Q: What chemical problem does this site on Alba, a DNA/RNA-binding protein from Candidatus Woesearchaeota, pose for a binder?

A: The surface is largely helical and mixes exposed methionine, valine and phenylalanine with charged side chains. A binder has to cover the greasy parts while leaving each nearby charge either a partner or access to water.

Q: The target sequence is: MQGNLFVGTKPVMNYVTGLVMQLTTKGATTVTVKARGKFISKAVDIAEVATKRFLQGQAKISDITTNSESFKNADGKDVTVSTITITVSKI

The starting binder, a nanobody of 122 residues, is: QWQLVESGGGLVQAGGSLRLSCTASGFTVSDFFSGWYRQTAGNEREWVAFITPSGKTIYADSVKGRFTISRDNAKNTVYLQMNSLKPEDTAVYYCAAFKFPGDSVAGLRSYWGQGTPVTVSS

Predicted starting complex, target first:
């Protein structure tokens, strides 16, 4: 079973709690932690804290991928944004 | 001065029960994720159970149904009730508390107790 977590403006503790709950109570064996642009560093922090501090011996980061996404905004201009997908897996 | 002090460890026969206590001083434990870790000789420490600030409880698979974490906010104390103990539960048990006082991982506050040994004999 796979979970997802999209990182944005909520406090770090909300995201860490959500990740921990998905892996423990909600039965997910993997959770993808996703972020765009300025939230990429926050996503890395959340995944590291959850696996190295909170869930020692029980979860790990199993994959990290990055991408670029391009689209036209409401004004018709091309916009490119970097993305990250971090896979956190139960051990 | 910030402190976590564990108590309640000891020797117990398999199938028995123990209740561990962890009393915080210098901070309000209910503002933190708090819980228990354990470590056997020669191995890395592993997570056992958490209680969240809102009071939700979370357990490692190996202890679900046997261990219960709880908190008494008036006593600033977290408990681990350990039932149906097995020899593989033998470890030093550590109390820990974690909080981010802002929106930054750099501000992580973490406190650890000194540990309380638990031995489960066959």
């Amino acid at each position: 079973m796979q979970g997802n977590l999209f990182v944005g403006t909520k406090p770090v503790m909300n995201y860490v709690t959500g990740l921990v709950m998905q892996l423990t109570t909600k039965g997910a064996t993997t959770v993808t932690v996703k972020a765009r642009g300025k939230f990429i560093s926050k996503a890395v922090d959340i995944a590291e804290v959850a696996t190295k501090r909170f869930l020692q011996g029980q979860a790990k980061i199993s994959d990290i991928t990055t991408n670029s996404e391009s689209f036209k905004n409401a004004d018709g201009k091309d916009v490119t944004v970097s993305t990250i997908t971090i896979t956190v897996s139960k051990i | 001065q910030w402190q976590l002090v564990e108590s309640g460890g000891g020797l117990v026969q398999a199938g028995g029960s123990l209740r561990l206590s962890c009393t915080a001083s210098g901070f309000t434990v209910s503002d933190f994720f708090s819980g228990w870790y354990r470590q056997t000789a020669g191995n890395e420490r592993e997570w056992v159970a958490f209680i969240t600030p809102s009071g939700k409880t979370i357990y490692a698979d190996s202890v679900k149904g046997r261990f219960t974490i709880s908190r008494d906010n008036a006593k600033n104390t977290v408990y681990l009730q350990m039932n149906s103990l097995k020899p593989e539960d033998t470890a030093v048990y550590y109390c820990a508390a974690f909080k981010f006082p802002g929106d930054s991982v750099a501000g992580l506050r973490s406190y650890w107790g000194q540990g309380t040994p638990v031995t489960v004999s066959s």

Numbering is sequential along each chain and follows no antibody scheme. How are variants judged?

A: Each is compared with the parent sequence, meaning the best design up to that point. All structures and effects on binding here come from computation, with no measurement behind them.

Q: The binder's Ala106, in CDR3, has no lasting contact with the target. Would Ala106Arg be considered an affinity-maturing substitution?

A: No, predicted affinity stays about flat. Arginine finds no steady partner either, so this position probably lies outside the working interface. The parent sequence keeps alanine.

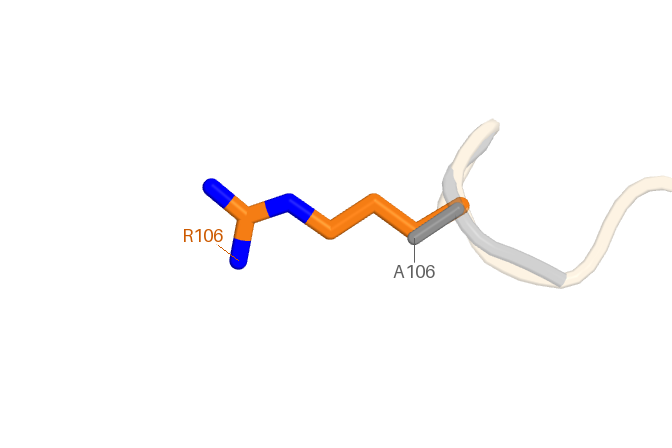
Ala106Arg, with the old side chain gray and the new one orange; target residues, blue in close-ups, are too distant to be drawn here. The close-ups each come from a single predicted structure, whose polar contacts are dashed; the description keeps to bonds found in a majority of the models.

Q: Leu108, also in CDR3, rests against the target's Arg53. Does the Leu108Trp variant bind less well than the parent sequence?

A: Yes, it is predicted to bind less well, and leucine stays. Tryptophan reaches the target's Val49, Arg53 and Phe54, but binder Phe100 loses its hold on Val49 and Phe54, and binder Val105 also leaves Val49. The large ring seems to crowd out its neighbours.

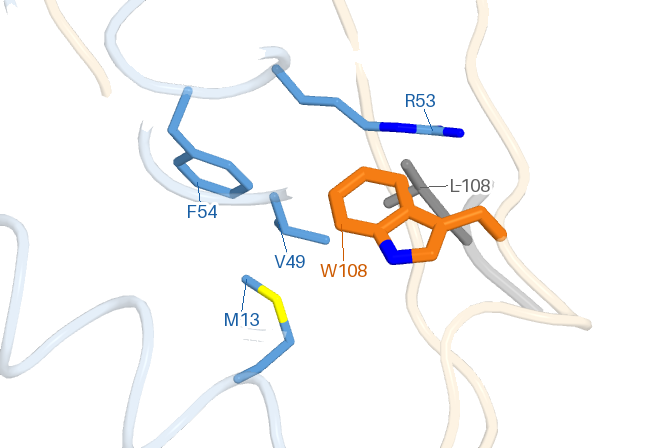
Leu108Trp with the target's Met13, Val49, Arg53 and Phe54.

Q: In CDR3, Asp103 forms a salt bridge with the target's Lys42, while Leu108 lies against the target's Arg53. In which direction do Asp103Ile and Leu108Gln together shift affinity?

A: Downward; affinity is expected to drop, so neither is kept. Ile103 has a backbone hydrogen bond to Lys42 in place of the salt bridge, and Gln108 only grazes Arg53. Binder Gly102 gains a backbone hydrogen bond with target Val12, but binder Val105 loses target Val49. Either substitution could be responsible.

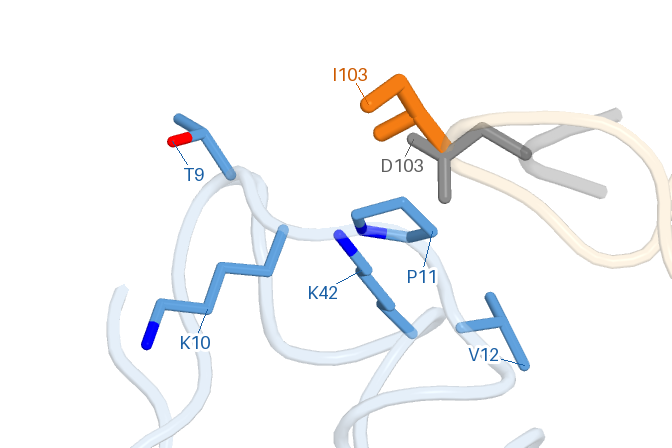
Asp103Ile with the target's Lys10, Pro11, Val12 and Lys42.

Q: Val105 in CDR3 sits among the target's Val12, Asp45 and Val49. Would Val105Asn mature affinity?

A: No, it erodes predicted affinity severely and is discarded. The variant cannot be placed on the target with confidence, so its contacts are unknown. Plausibly, a polar amide pays too much to shed its water between two target valines.

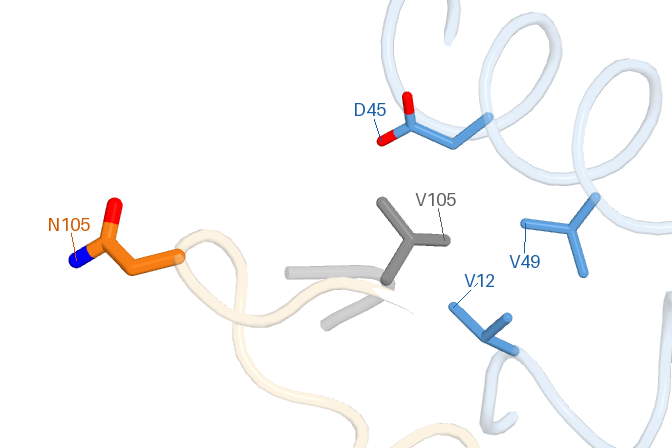
Val105Asn, laid onto the parent's pose, with the target's Val12, Asp45 and Val49.

Q: Back at binder Leu108, which leans on the target's Arg53, does Leu108Asn bind less well than the parent sequence?

A: Yes, modelled binding is weaker, and the parent stands. Asparagine scarcely reaches Arg53. Binder Gly102 gains a backbone hydrogen bond with target Val12, but binder Phe100 loses that valine and binder Val105 loses target Val49. Leucine may suit the hydrocarbon stretch of the arginine better than a short amide does.

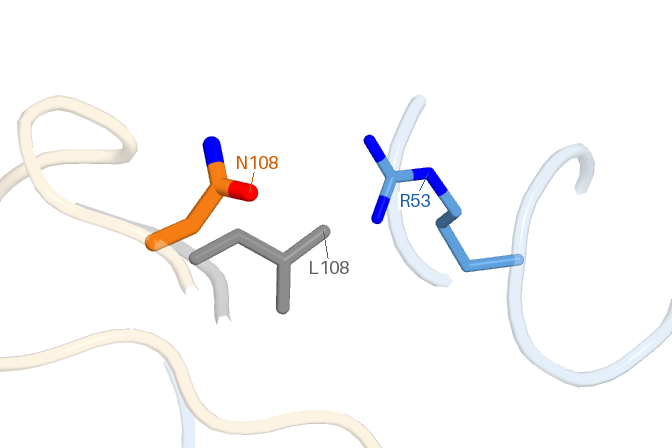
Leu108Asn with the target's Arg53.

Q: Phe33 in CDR1 touches the target's Met13, Thr17 and Phe54. Which way does Phe33Ile move affinity?

A: Downward, by the prediction, so phenylalanine remains. Isoleucine keeps Met13 and Phe54 but misses Thr17. Although binder Pro53 picks up Met13, framework residues Tyr37 and Trp47 lose contacts with the target's Gln56. Replacing the flat ring may change how the whole nanobody seats.

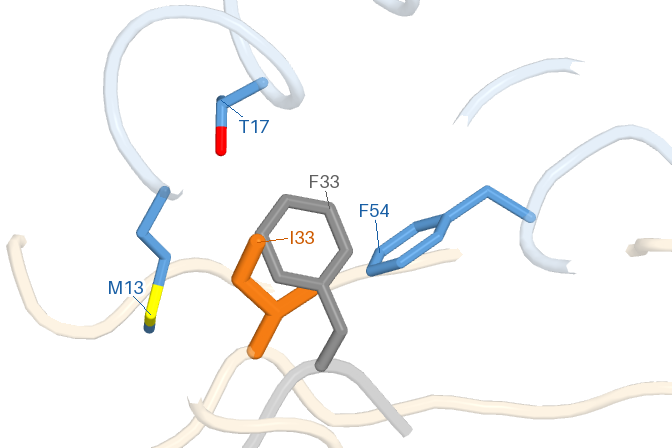
Phe33Ile with the target's Met13, Thr17 and Phe54.

Q: Tyr59 in CDR2 just brushes the target's Thr24, and binder Asp103 pairs with the target's Lys42. Would Tyr59Trp with Asp103Ile count as affinity-maturing?

A: No, the pair erodes computed affinity and is left behind. Trp59 still only brushes Thr24, and Ile103 makes marginal contact with the target's Val12, Lys42 and Asp45. Binder Lys64 also loses its hydrogen bond to the Thr24 backbone. The missing salt bridge is a reasonable suspect, though its effect is not isolated.

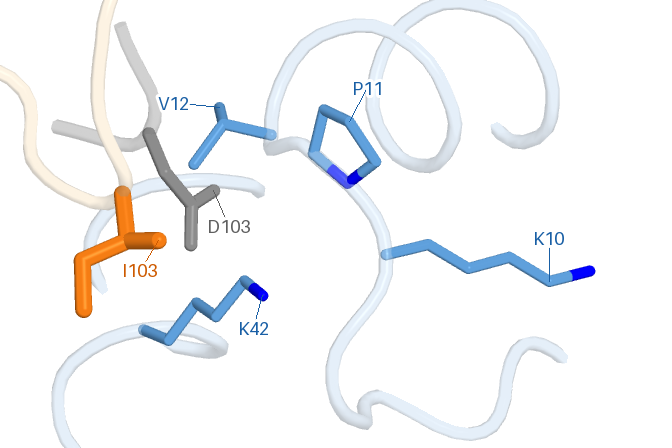
Asp103Ile with the target's Lys10, Pro11, Val12 and Lys42.

Q: Phe100 in CDR3 contacts the target's Val12, Met13, Val16, Val49 and Phe54. Does the Phe100Leu variant bind less well than the parent sequence?

A: No, it is predicted to bind better, and it becomes the parent sequence. Leucine touches only Val12 and Met13, but binder Asp103 now settles against Val12, and binder Ser110 gains a hydrogen bond to the target's Arg53. A smaller hydrophobic residue may let the rest of CDR3 fit more closely.

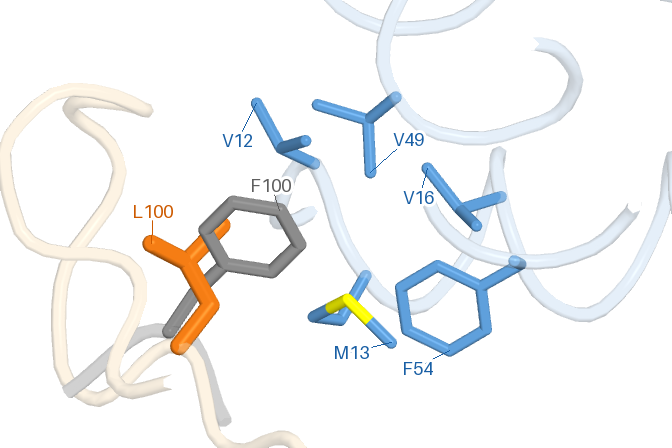
Phe100Leu with the target's Val12, Met13, Val16, Val49 and Phe54.

Q: Binder Phe33 still meets the target's Met13, Thr17 and Phe54. Binder Asp103 bridges to target Lys42, touches target Val12 and hydrogen-bonds to that valine's backbone. Where do Phe33His and Asp103Val together send affinity?

A: Steeply downward in the prediction, so both are dropped. His33 keeps Met13 and Phe54 and hydrogen-bonds to Thr17, but Val103 holds no stable contact. A hydrogen bond from binder Arg45 to target Gln56 also goes. Losing the aspartate's interactions and putting a more polar ring on a greasy patch could both contribute.

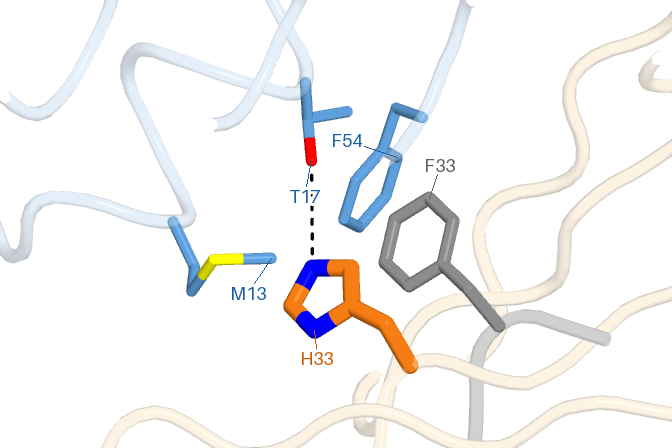
Phe33His with the target's Met13, Thr17 and Phe54.

Q: With binder Asp103 engaging the target's Val12 and Lys42, and binder Val105 against the target's Asp45 and Val49, would Asp103Tyr plus Val105Phe mature affinity?

A: No, predicted affinity erodes, and the parent is unchanged. Tyr103 lies against the target's Lys10 and Pro11 instead, while Phe105 keeps the same partners as valine. Hydrogen bonds from binder Arg45 to target Gln56 and from binder Ser110 to target Arg53 disappear. The added bulk apparently fails to repay the lost polar interactions.

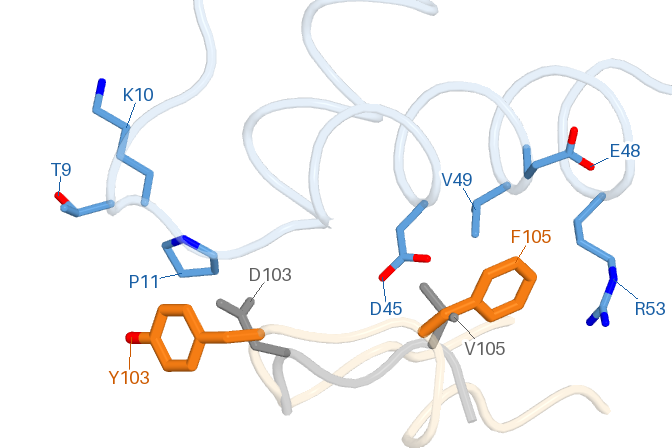
Asp103Tyr and Val105Phe with target residues including Lys10, Pro11, Asp45 and Val49.

Q: Phe98 in CDR3 sits against the target's Phe54. Does Phe98Ile bind less well than the parent sequence?

A: No, it is expected to bind about as well, though it is not carried forward. Isoleucine still contacts Phe54, which suggests that a hydrophobic side chain suffices here without a ring. Binder Lys64 also comes near the like charge of target Lys90, with no evident net cost.

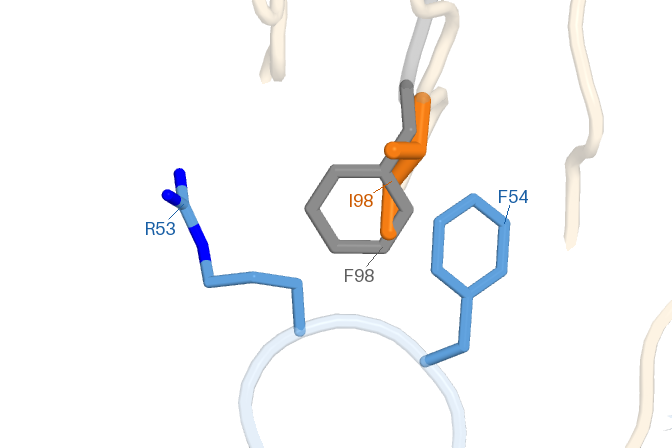
Phe98Ile with the target's Arg53 and Phe54.

Q: Consider Phe33His with Asp103Tyr, replacing the ring on the target's Met13, Thr17 and Phe54 and the acid at its Val12 and Lys42. In which direction does affinity shift?

A: Downward; computed affinity drops, and neither is adopted. His33 retains Met13 and Phe54 but not Thr17, Tyr103 moves to the target's Lys10 and Pro11, and binder Gly102 gains a backbone hydrogen bond with Val12. The loss is milder than with Phe33His and Asp103Val, perhaps because tyrosine finds some surface to cover.

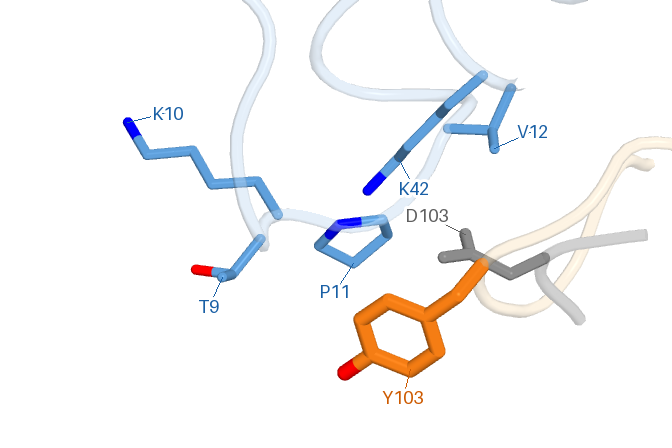
Asp103Tyr with the target's Lys10, Pro11, Val12 and Lys42.

Q: Would Leu108Lys, replacing the binder leucine beside the target's Arg53, be an affinity-maturing substitution?

A: No, it is predicted to erode affinity sharply, and leucine is retained. No reliable bound arrangement emerges, so any reason is an inference, but a positive charge next to Arg53 would probably be repelled.

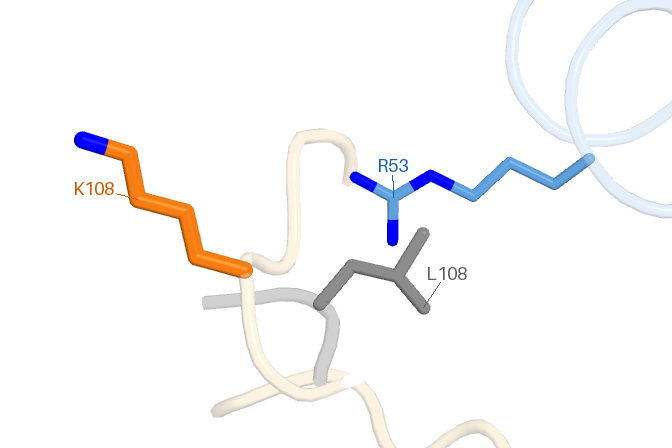
Leu108Lys with the target's Arg53.

Q: In the current parent, Lys56 of CDR2 has no persistent target contact, and Ser110 of CDR3 hydrogen-bonds to the target's Arg53. Does the variant with Lys56Leu and Ser110Glu bind less well?

A: No, modelled binding improves, and both substitutions join the parent sequence. Leu56 meets the target's Met21, and Glu110 lies along Arg53 and forms a salt bridge with it. Binder Phe98 also gains Arg53, while binder Asp103 loses its packing against target Val12. Both new residues look chemically matched to their partners, so neither can take the credit alone.

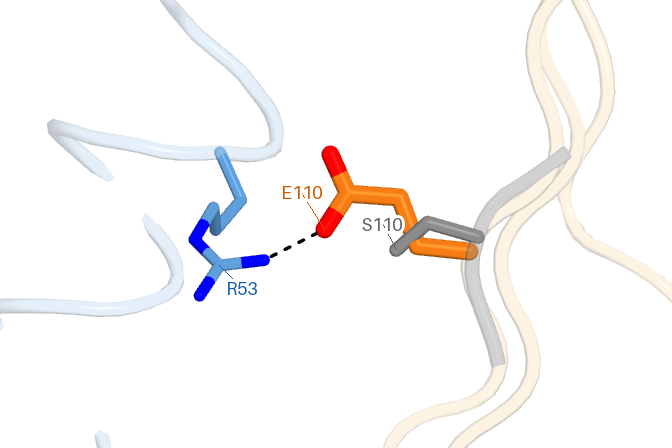
Ser110Glu with the target's Arg53.

Q: Binder Phe33 continues to touch the target's Met13, Thr17 and Phe54. Which way does Phe33Leu shift affinity?

A: Far downward, as predicted, so it is not kept. Leucine holds Met13 and Phe54 but loses Thr17. Binder Asp103 regains its packing against target Val12, yet framework Tyr37 and Arg45 lose target Gln56, and framework Glu46 loses target Gly57. As with isoleucine, removing the ring appears to unsettle the framework's grip on this target loop.

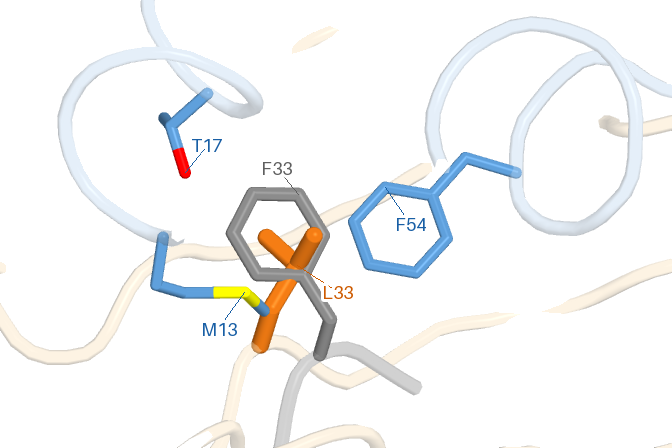
Phe33Leu with the target's Met13, Thr17 and Phe54.

Q: Ile58 in CDR2 contacts the target's Met21 and Thr24. Would Ile58Phe be considered affinity-maturing?

A: Yes, it is predicted to mature affinity and is carried forward. The ring spreads across the target's Thr17, Val20 and Met21. Binder Trp47 gains target Phe54 and binder Asp103 closes against target Val12, while binder Phe33 gives up Thr17 and binder Leu56 gives up Met21. A broad aromatic face probably covers this stretch of helix better than isoleucine does.

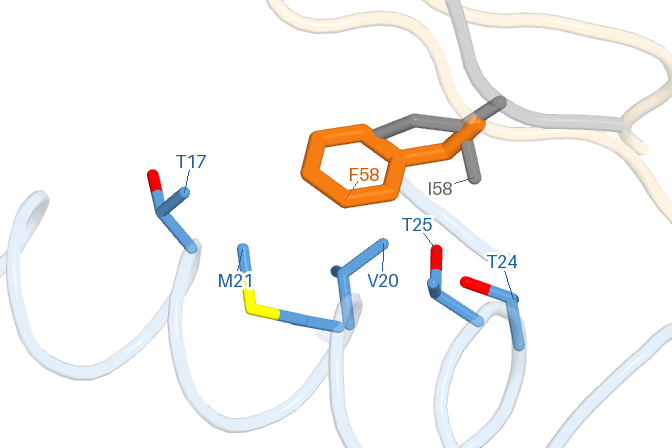
Ile58Phe with the target's Thr17, Val20, Met21, Thr24 and Thr25.

Q: Which design is best overall?

A: The one carrying Lys56Leu, Ile58Phe, Phe100Leu and Ser110Glu. It is predicted to bind far better than the starting nanobody, and its interface is modelled with confidence.

Its sequence is: QWQLVESGGGLVQAGGSLRLSCTASGFTVSDFFSGWYRQTAGNEREWVAFITPSGLTFYADSVKGRFTISRDNAKNTVYLQMNSLKPEDTAVYYCAAFKLPGDSVAGLREYWGQGTPVTVSS

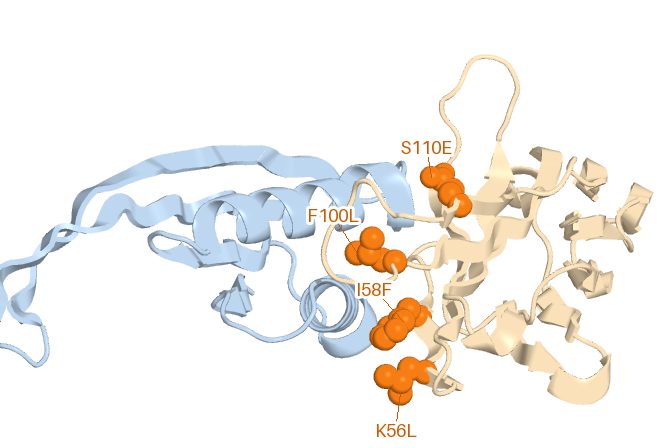
The whole final complex, with the target pale blue, the binder pale orange and the side chains that differ from the start as orange spheres.

Q: What does this target want from a binder?

A: The predictions favor hydrophobic side chains of the right shape over the target's helices. On the binder, that means phenylalanine at 33 against target Met13 and Phe54, phenylalanine at 58 over target Thr17, Val20 and Met21, leucine at 100 by target Val12 and Met13, and valine at 105 by target Val49. Position 98 accepts phenylalanine or isoleucine.

They also favor designs that give the target's positive charges partners: binder Asp103 for Lys42, and binder Glu110, alongside Leu108, for Arg53. The case for the acids is less direct, since Asp103 is only ever replaced along with another residue and Glu110 arrives together with Leu56. Framework Tyr37, Arg45, Glu46 and Trp47 hold the target's stretch from Arg53 to Gln58, and several poorer variants loosen that hold.

The predictions argue against leucine or isoleucine at binder position 33, asparagine at 105, and a bulky, polar or positive residue at 108. They also give no automatic reward for touching more of the target, since at both 100 and 108 leucine fares better than a ring that reaches farther.